Q: What is the target, and where does the antibody sit on it?

A: It is a Blautia protein with a putative tail fiber gp53-like C-terminal domain, possibly just that domain. The site is mostly loops, with some strand residues.

Q: Here is the target: MAIQTGRVTITPKPNEPTMKKVTFPKPFKSQPGVVMTVISSVPGTNVLGIGTSNNTKDGFEAYVTRINDTETIMVWVAIGPM
And the starting Fv: VH: EVQLVESGGGLVQPGGSLRLSCAASGFDLLEASMHWVRQAPGKGLEWVARIAPATDDARYADSVKGRFTISADTSKNTAYLQMNSLRAEDTAVYYCSRFDLIKEGGLDVWGQGTLVTVSS VL: DIQMTQSPSSLSASVGDRVTITCRASQDIYYYLAWYQQKPGKAPKLLIYSATNLFSGVPSRFSGSRSGTDFTLTISSLQPEDFATYYCQQDKKLPWTFGQGTKVEIK

Predicted starting complex, target first:
């Protein structure tokens, strides 16, 4: 089991889910588990939701929804076989 | 210490071009959005443009769209405003400012400003 | 675009006075409002962010409040260094917009 980590920053559309693809620095052997959260001093106030989707050995889709259009920095960790 | 220093202002004829620089120190541009705000003589503040270096997303006020280009060079920790097709109404002091994407605490750092005068 | 209407345009006050400046947004901006102070020949300085939060190093005599789309900057006891122009600014939606400013002058 290997660990990869990184950041993804998204410019959100207000009140709409906004997606950005994340590519792992090195592909996993098979689909990894992915955990992601927001880096913010006001995380419960401005961010309506975050999520990951379409996790593959090569990457995943990061989602954020905000009530404003401020760029949102998220940190992710992926764990899987390499 | 966090600092912003603008340069590149001066006198230019209508239709001319100038490039403003905003050298940043004490923080990572990838954790910020960088903004240009201008103030015409005796007037209020007007937001001009923003770049988010982490996304390379640039946005502009309608008054400058198509004429101005904001950019950033993270290796030099510097933001730029390329101003083309300058008009008399672009005459202003141009400030660069930082919005910290983590703190989300307003435009918390400002440069000293650089004067752009567009005159025949 | 979101228009910010600031009032009054100017006011005269004495040291020690309570000063209130208001700013109205043309649409709902939640708490996405900041207040700035600017002295002649100087860059603006952040005072209040997120409508009510005092920026680090700003004296506690400054405060901000929100009622719907109406926002208020209050200086509880005006000091000599507070004579300046004050701007509100929304950061809910680009393009970000400023109020036209309020000049606070010595009486």
């Amino acid at each position: 089991m290997a660990i990869q980590t990184g950041r993804v920053t998204i410019t959100p559309k207000p009140n709409e889910p906004t997606m950005k693809k994340v590519t792992f620095p090195k592909p996993f052997k098979s689909q990894p588990g992915v955990v992601m959260t927001v880096i913010s001093s006001v995380p419960g106030t401005n961010v309506l939701g975050i999520g990951t989707s379409n996790n593959t050995k090569d990457g995943f889709e990061a989602y954020v929804t905000r009530i404003n259009d401020t760029e949102t920095i998220m940190v992710w960790v992926a764990i899987g076989p390499m | 210490e966090v600092q912003l220093v603008e340069s590149g202002g001066g006198l230019v004829q209508p239709g001319g071009s100038l490039r403003l620089s905003c050298a940043a120190s004490g923080f990572d541009l990838l954790e910020a959005s960088m903004h240009w705000v201008r103030q015409a003589p005796g007037k209020g503040l007007e937001w001009v443009a923003r770049i988010a270096p982490a996304t390379d997303d640039a946005r502009y006020a309608d008054s400058v769209k198509g004429r101005f280009t904001i950019s950033a060079d993270t290796s030099k920790n510097t933001a730029y405003l390329q101003m083309n097709s300058l008009r008399a109404e672009d005459t202003a002091v141009y400030y660069c400012s930082r919005f910290d994407l983590i703190k989300e605490g307003g435009l918390d750092v400002w440069g000293q400003g650089t004067l752009v005068t567009v005159s025949s | 675009d979101i228009q910010m209407t600031q009032s009054p345009s100017s006011l005269s006050a004495s040291v020690g006075d309570r000063v209130t400046i208001t700013c109205r947004a043309s649409q709902d901006i939640y708490y996405y409002l900041a207040w700035y102070q600017q002295k002649p020949g100087k860059a603006p300085k952040l005072l209040i962010y997120s409508a009510t939060n005092l920026f680090s190093g700003v004296p506690s005599r400054f405060s901000g409040s929100r009622s719907g789309t109406d926002f208020t900057l209050t200086i509880s006891s005006l000091q000599p260094e507070d004579f300046a122009t004050y701007y509100c600014q929304q950061d809910k939606k680009l393009p970000w917009t400023f109020g036209q400013g309020t000049k606070v002058e010595i009486k």
How should I read the results?

A: All structures and binding outcomes here come from computation, not measurement. Numbering is sequential along each chain. Antibody residues carry VH or VL; the others are the target's. Each round is compared with the parent, the best design so far.

Q: What happens to binding if we go with VL leucine 94 to tyrosine?

A: It is predicted to weaken. Leucine rests against Asp69 and hydrogen-bonds to it through its backbone. The variant cannot be placed reliably, so crowding by the ring is only a guess. The parent stays.

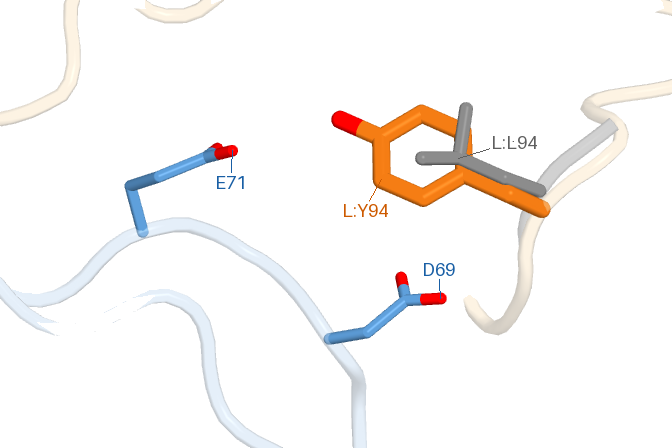
VL leucine 94 to tyrosine near Asp69 and Glu71, with the old side chain gray, the new orange and target residues blue. Only one of the repeated predictions is pictured each time, with dashes for its possible hydrogen bonds; only those that persist from model to model count as bonds in the text.

Q: Are VH threonine 55 to alanine and VL tryptophan 96 to tyrosine together predicted to strengthen or weaken binding?

A: To strengthen it, giving a new parent. VH Ala55 keeps Thr9, gives up Ile10 and Thr11, and bonds to Lys20 through its backbone. VL Tyr96 hydrogen-bonds to Asp69, which tryptophan only grazed. VH Asp57 now bonds to Thr11 and escapes the like charge of Glu71. Either edit could contribute.

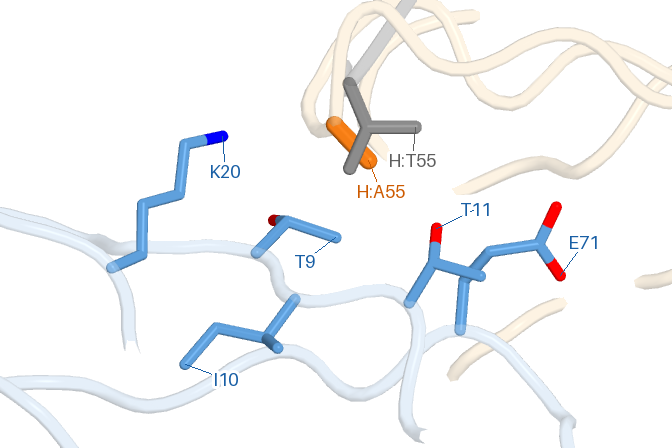
VH threonine 55 to alanine, with Thr9, Thr11 and Lys20.

Q: Does VL tyrosine 32 to phenylalanine impair binding?

A: No, predicted binding improves, and the edit is kept. The hydrogen bond to Asn46 goes, but the ring adds Ile67 to its contacts with Asn46 and Asn68, and VL Tyr30 regains Ile67. Nonpolar packing seems worth more here than the hydroxyl.

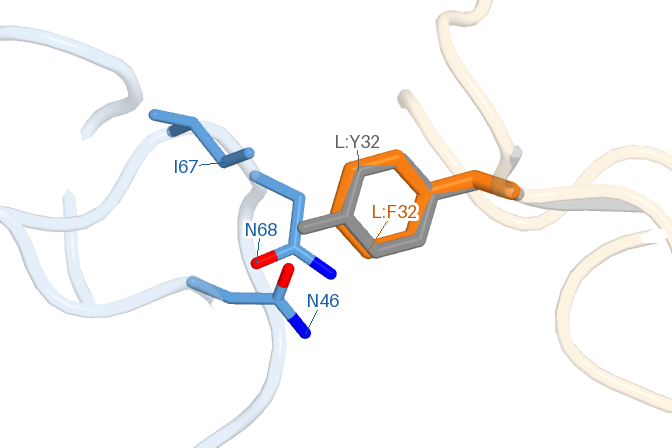
VL tyrosine 32 to phenylalanine, with Asn46, Ile67 and Asn68.

Q: Evaluate VH serine 33 to proline, alanine 54 to phenylalanine and leucine 101 to glycine, plus VL tyrosine 96 to threonine: better, worse or equivalent?

A: Predicted to be far worse, with no dependable pose. The edits remove side chains that bond to Glu71 and Asp69, strip the leucine covering Glu71 and Ile73, and add bulk beside Thr9. None can be singled out.

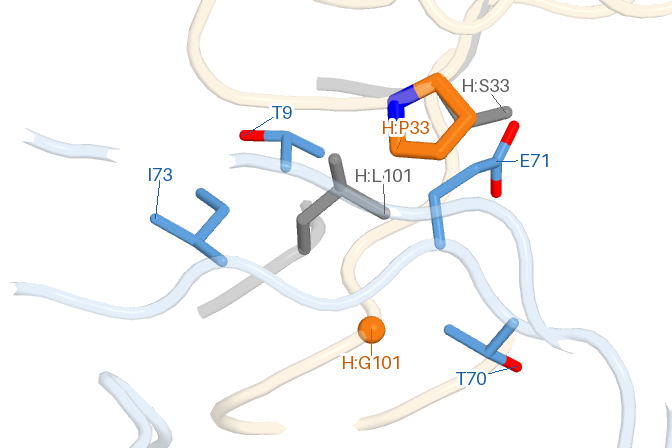
VH leucine 101 to glycine and serine 33 to proline, laid onto the parent's pose near Glu71 and Ile73.

Q: How would VH glutamate 31 to aspartate with VH alanine 55 to threonine change the interaction?

A: It would weaken it, by prediction. The shorter aspartate keeps the Arg7 salt bridge but misses Ile73. Threonine adds Ile10, while the hydrogen bonds from VH Ser33 to Glu71 and VH Asp57 to Thr11 disappear. The parent stays.

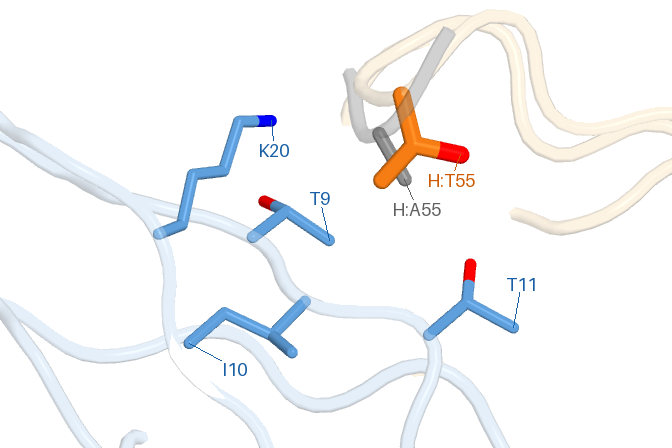
VH alanine 55 to threonine, with Thr9, Ile10 and Thr11.

Q: Does VH alanine 55 to threonine with VL aspartate 91 to asparagine strengthen the hold?

A: No, modelled binding gets far weaker. Threonine reaches Ile10 and Thr11, but VH Ser33 and VH Arg50 lose contacts around Asp69 and Glu71, and VH Asp57 nears Glu71's like charge. VL position 91 hardly meets the target either way, so any effect there is probably indirect.

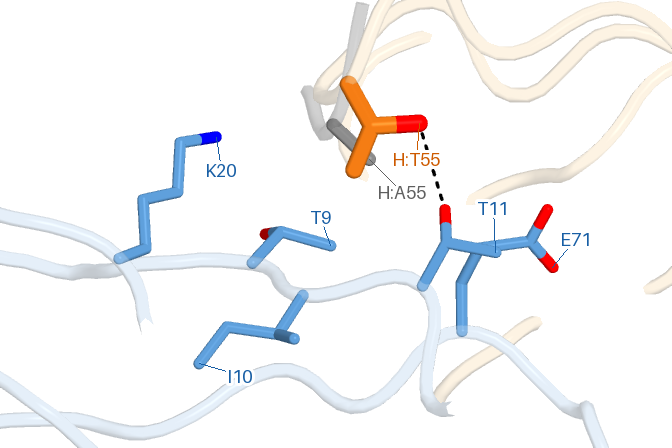
VH alanine 55 to threonine, with Thr9, Thr11 and Glu71.

Q: What happens with VH arginine 50 to asparagine, aspartate 57 to alanine and isoleucine 102 to leucine, plus VL phenylalanine 32 to tryptophan?

A: Predicted binding falls sharply. Asparagine trades the Glu71 salt bridge for a hydrogen bond, alanine cannot bond to Thr11, leucine loses Ser40, and tryptophan loses Ile67. VH Arg59 picks up Glu71, apparently without making up the losses.

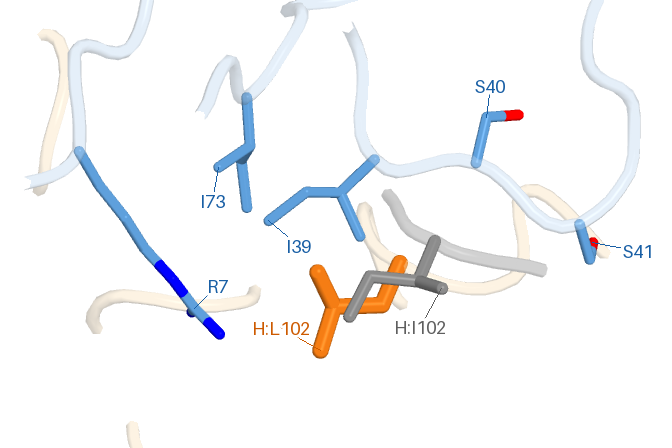
VH isoleucine 102 to leucine, with Ile39, Ser40 and Ser41.

Q: Is VH lysine 103 to tyrosine predicted to strengthen or weaken binding?

A: Neither; it stays about the same, and lysine remains. Both residues bond to Ser41 through the backbone, which probably explains the tolerance.

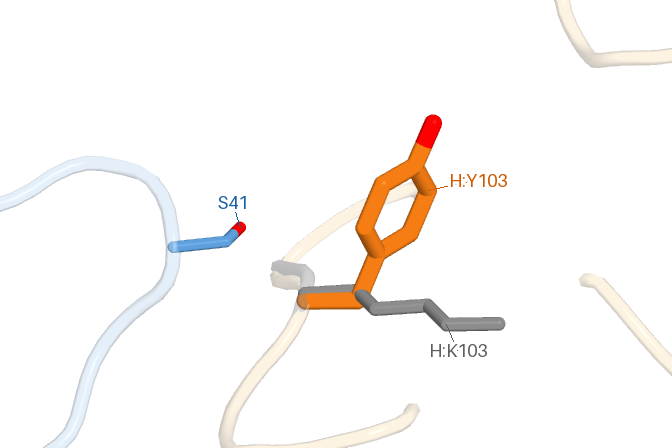
VH lysine 103 to tyrosine, with Ser41.

Q: Does VH alanine 55 to threonine alone impair binding?

A: Yes, the model finds it impaired. Threonine gains Ile10, but VH Ser33 lets go of Glu71 and VH Asp57 loses its Thr11 hydrogen bond. The branched side chain may nudge its neighbours out of place, so alanine stays.

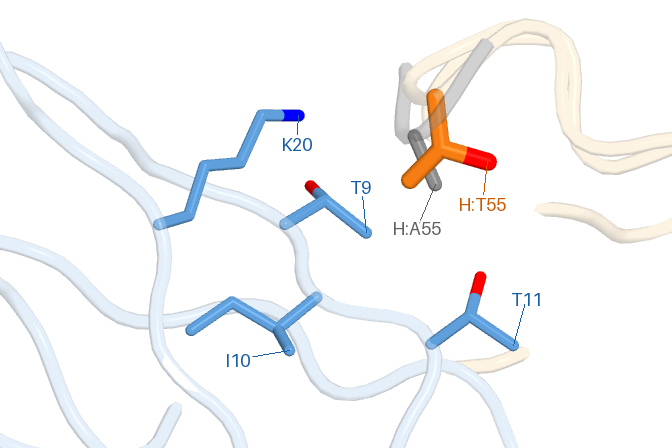
VH alanine 55 to threonine, with Thr9 and Ile10.

Q: Evaluate VH leucine 30 to valine with VL tyrosine 30 to phenylalanine, phenylalanine 32 to proline and leucine 94 to phenylalanine.

A: A worse binder, as computed. VL Phe30 keeps Ile67, but VL Pro32 misses Asn46, VL Phe94 retains only the backbone bond to Asp69, and VH Val30 drifts from Ile73. VH Ile102 also loses Ser40. The causes cannot be separated.

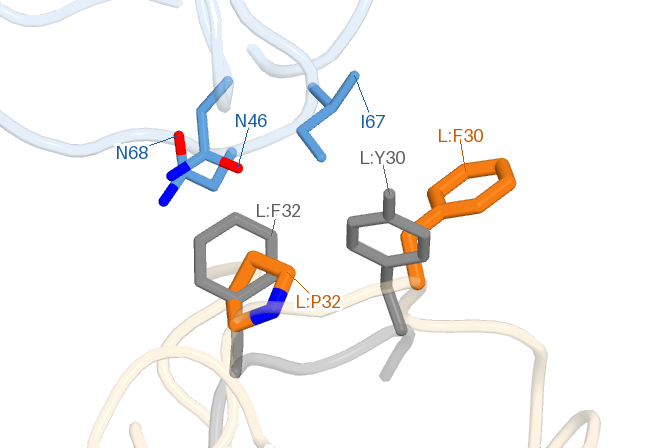
VL phenylalanine 32 to proline and tyrosine 30 to phenylalanine, with Asn46, Ile67 and Asn68.

Q: How would VH isoleucine 102 to leucine alone change the interaction?

A: It is expected to weaken it. Leucine keeps Ile39 but loses Ser40 and one of two hydrogen bonds to Ser41, and VH Glu31 leaves Ile73. Isoleucine's branch near the backbone probably fits this loop better, and it is retained.

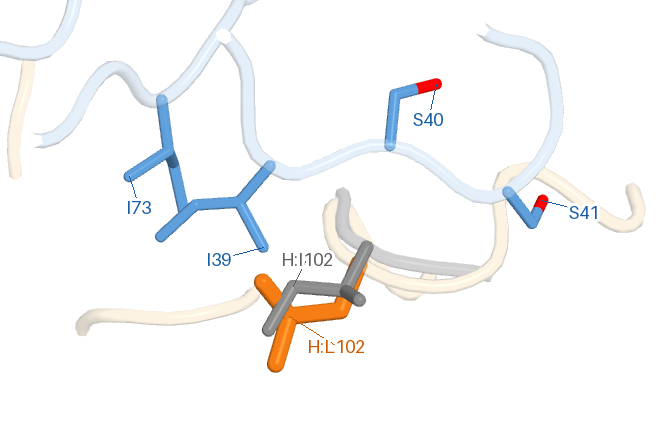
VH isoleucine 102 to leucine, with Ile39, Ser40 and Ser41.

Q: Does VL lysine 92 to tyrosine strengthen the hold?

A: Yes, predicted binding strengthens, making a new parent. Lysine touched Asn68 and bonded to the Ile67 backbone. Tyrosine lies against Pro14, Ile67 and Asn68, hydrogen-bonds to Asn15, and pairs backbones with Asp69. A ring with a polar tip seems suited to spanning these loops. VL Tyr31 and VH Glu104 also gain bonds to Asn46.

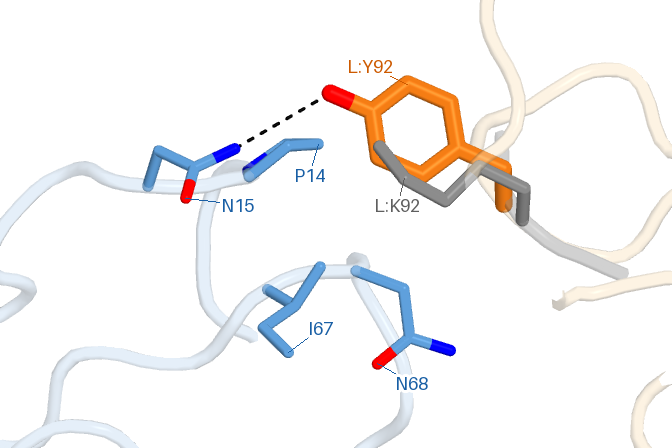
VL lysine 92 to tyrosine, with Pro14, Asn15, Ile67 and Asn68.

Q: What happens with VH lysine 103 to serine and VL tyrosine 96 to leucine?

A: Binding weakens in the model. VH position 103 only brushes Ser41 and Val42, before and after. Leucine loses tyrosine's packing and hydrogen bond at Asp69, making it the likelier cause, though it is not isolated.

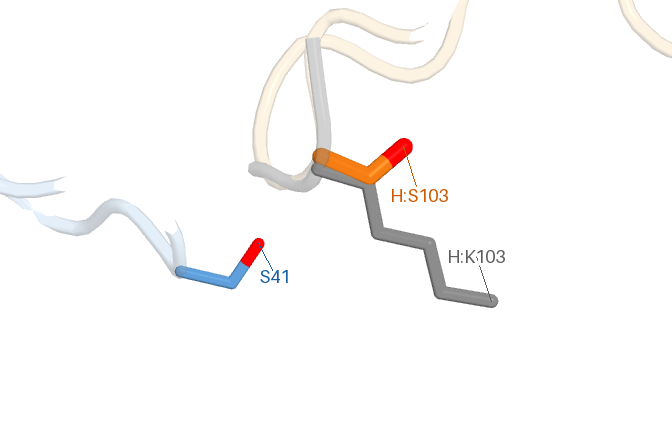
VH lysine 103 to serine, with Ser41.

Q: Is VL tyrosine 31 to lysine predicted to strengthen or weaken binding?

A: Neither, so the parent stays. Hydrogen bonds to Asn46 and the Thr45 backbone vanish, suggesting they contribute little.

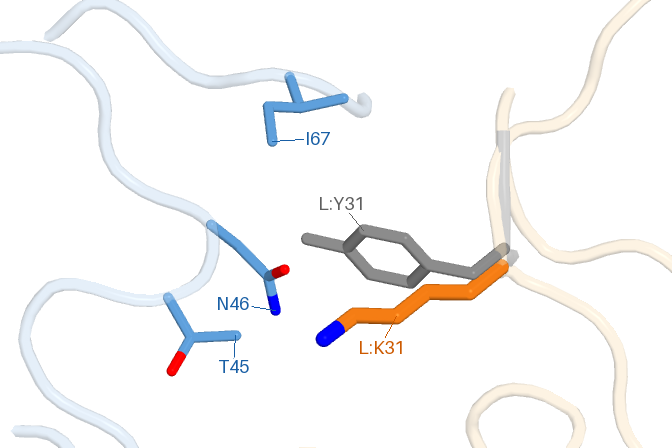
VL tyrosine 31 to lysine, with Thr45 and Asn46.

Q: Does VL phenylalanine 32 to leucine impair binding?

A: Yes, predicted binding suffers. Leucine keeps Ile67 and Asn68 but not Asn46. Phenylalanine stays, the only residue tried here that covers all three in these rounds.

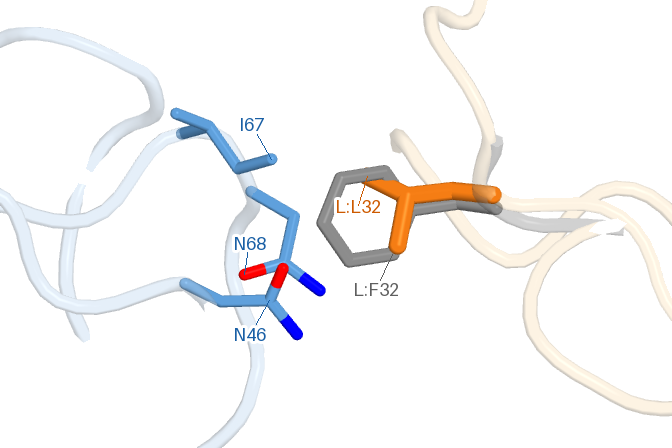
VL phenylalanine 32 to leucine, with Asn46, Ile67 and Asn68.

Q: Evaluate VH aspartate 57 to serine.

A: Equivalent by prediction, and not adopted. Serine still hydrogen-bonds to Thr11, so the charge looks dispensable. VH Ser33 and VH Arg50 lose some contacts around Asp69 and Glu71 without evident cost.

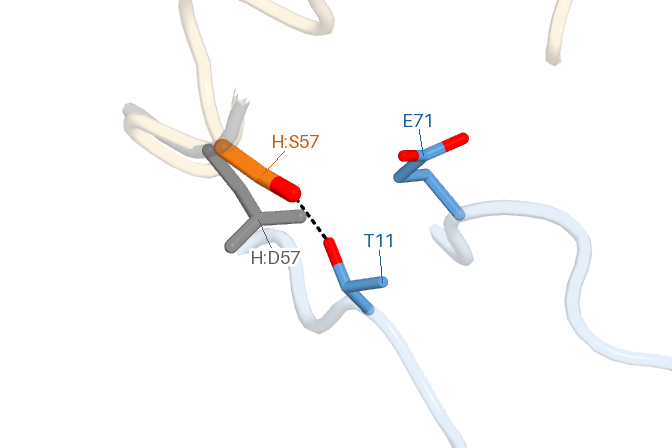
VH aspartate 57 to serine, with Thr11 and Glu71.

Q: How would VH glycine 105 to glutamine with VL tyrosine 31 to lysine, threonine 52 to aspartate and leucine 94 to isoleucine change the interaction?

A: It is predicted to strengthen it, and all four are kept. VL Ile94 preserves the backbone bond to Asp69, while the other three make no lasting target contact. VH Lys103 regains its Ser41 bond, but the contacts do not really explain the gain.

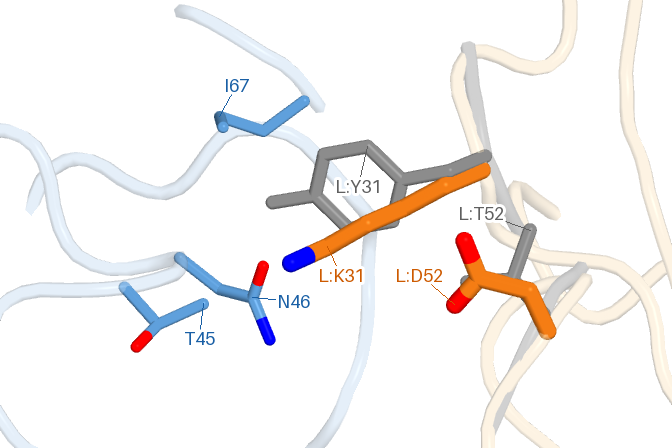
VL tyrosine 31 to lysine and threonine 52 to aspartate, with Thr45, Asn46 and Ile67.

Q: Which design is best overall?

A: That one, predicted to bind far better than the start. It carries VH Ala55 and Gln105, and VL Lys31, Phe32, Asp52, Tyr92, Ile94 and Tyr96.
Its sequence: VH: EVQLVESGGGLVQPGGSLRLSCAASGFDLLEASMHWVRQAPGKGLEWVARIAPAADDARYADSVKGRFTISADTSKNTAYLQMNSLRAEDTAVYYCSRFDLIKEQGLDVWGQGTLVTVSS VL: DIQMTQSPSSLSASVGDRVTITCRASQDIYKFLAWYQQKPGKAPKLLIYSADNLFSGVPSRFSGSRSGTDFTLTISSLQPEDFATYYCQQDYKIPYTFGQGTKVEIK

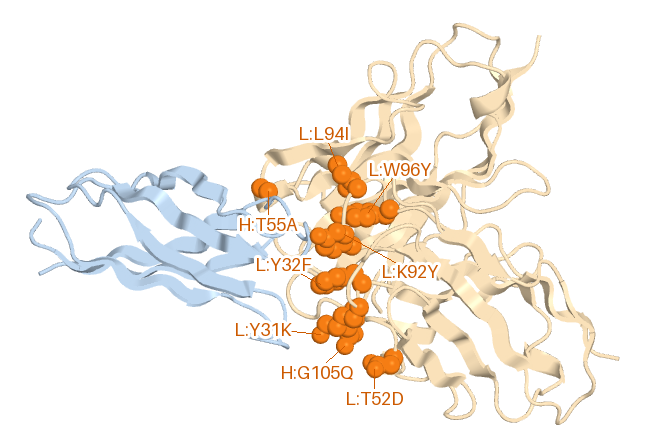
The final complex, target pale blue and binder pale orange, with changed side chains as orange spheres.

Q: What does this target want from a binder?

A: The predictions favor aromatic side chains around the loop from Ile67 to Asp69: VL Phe32 for packing, and VL Tyr92 and Tyr96 for packing plus hydrogen bonds. They favor a small VH Ala55 beside Thr9, isoleucine at VH 102 against Ile39 through Ser41, and a residue at VH 57 that can bond to Thr11.

The best model also keeps VH Leu101 over Ile73 and complementary charges: VH Glu31 with Arg7, VH Glu104 with Arg66, and VH Arg50 with Asp69 and Glu71. None of these was edited alone. VH 103 and VL 31 look tolerant. The predictions argue against threonine at VH 55, leucine at VH 102 or VL 32, tyrosine at VL 94, and replacing several contacting side chains at once.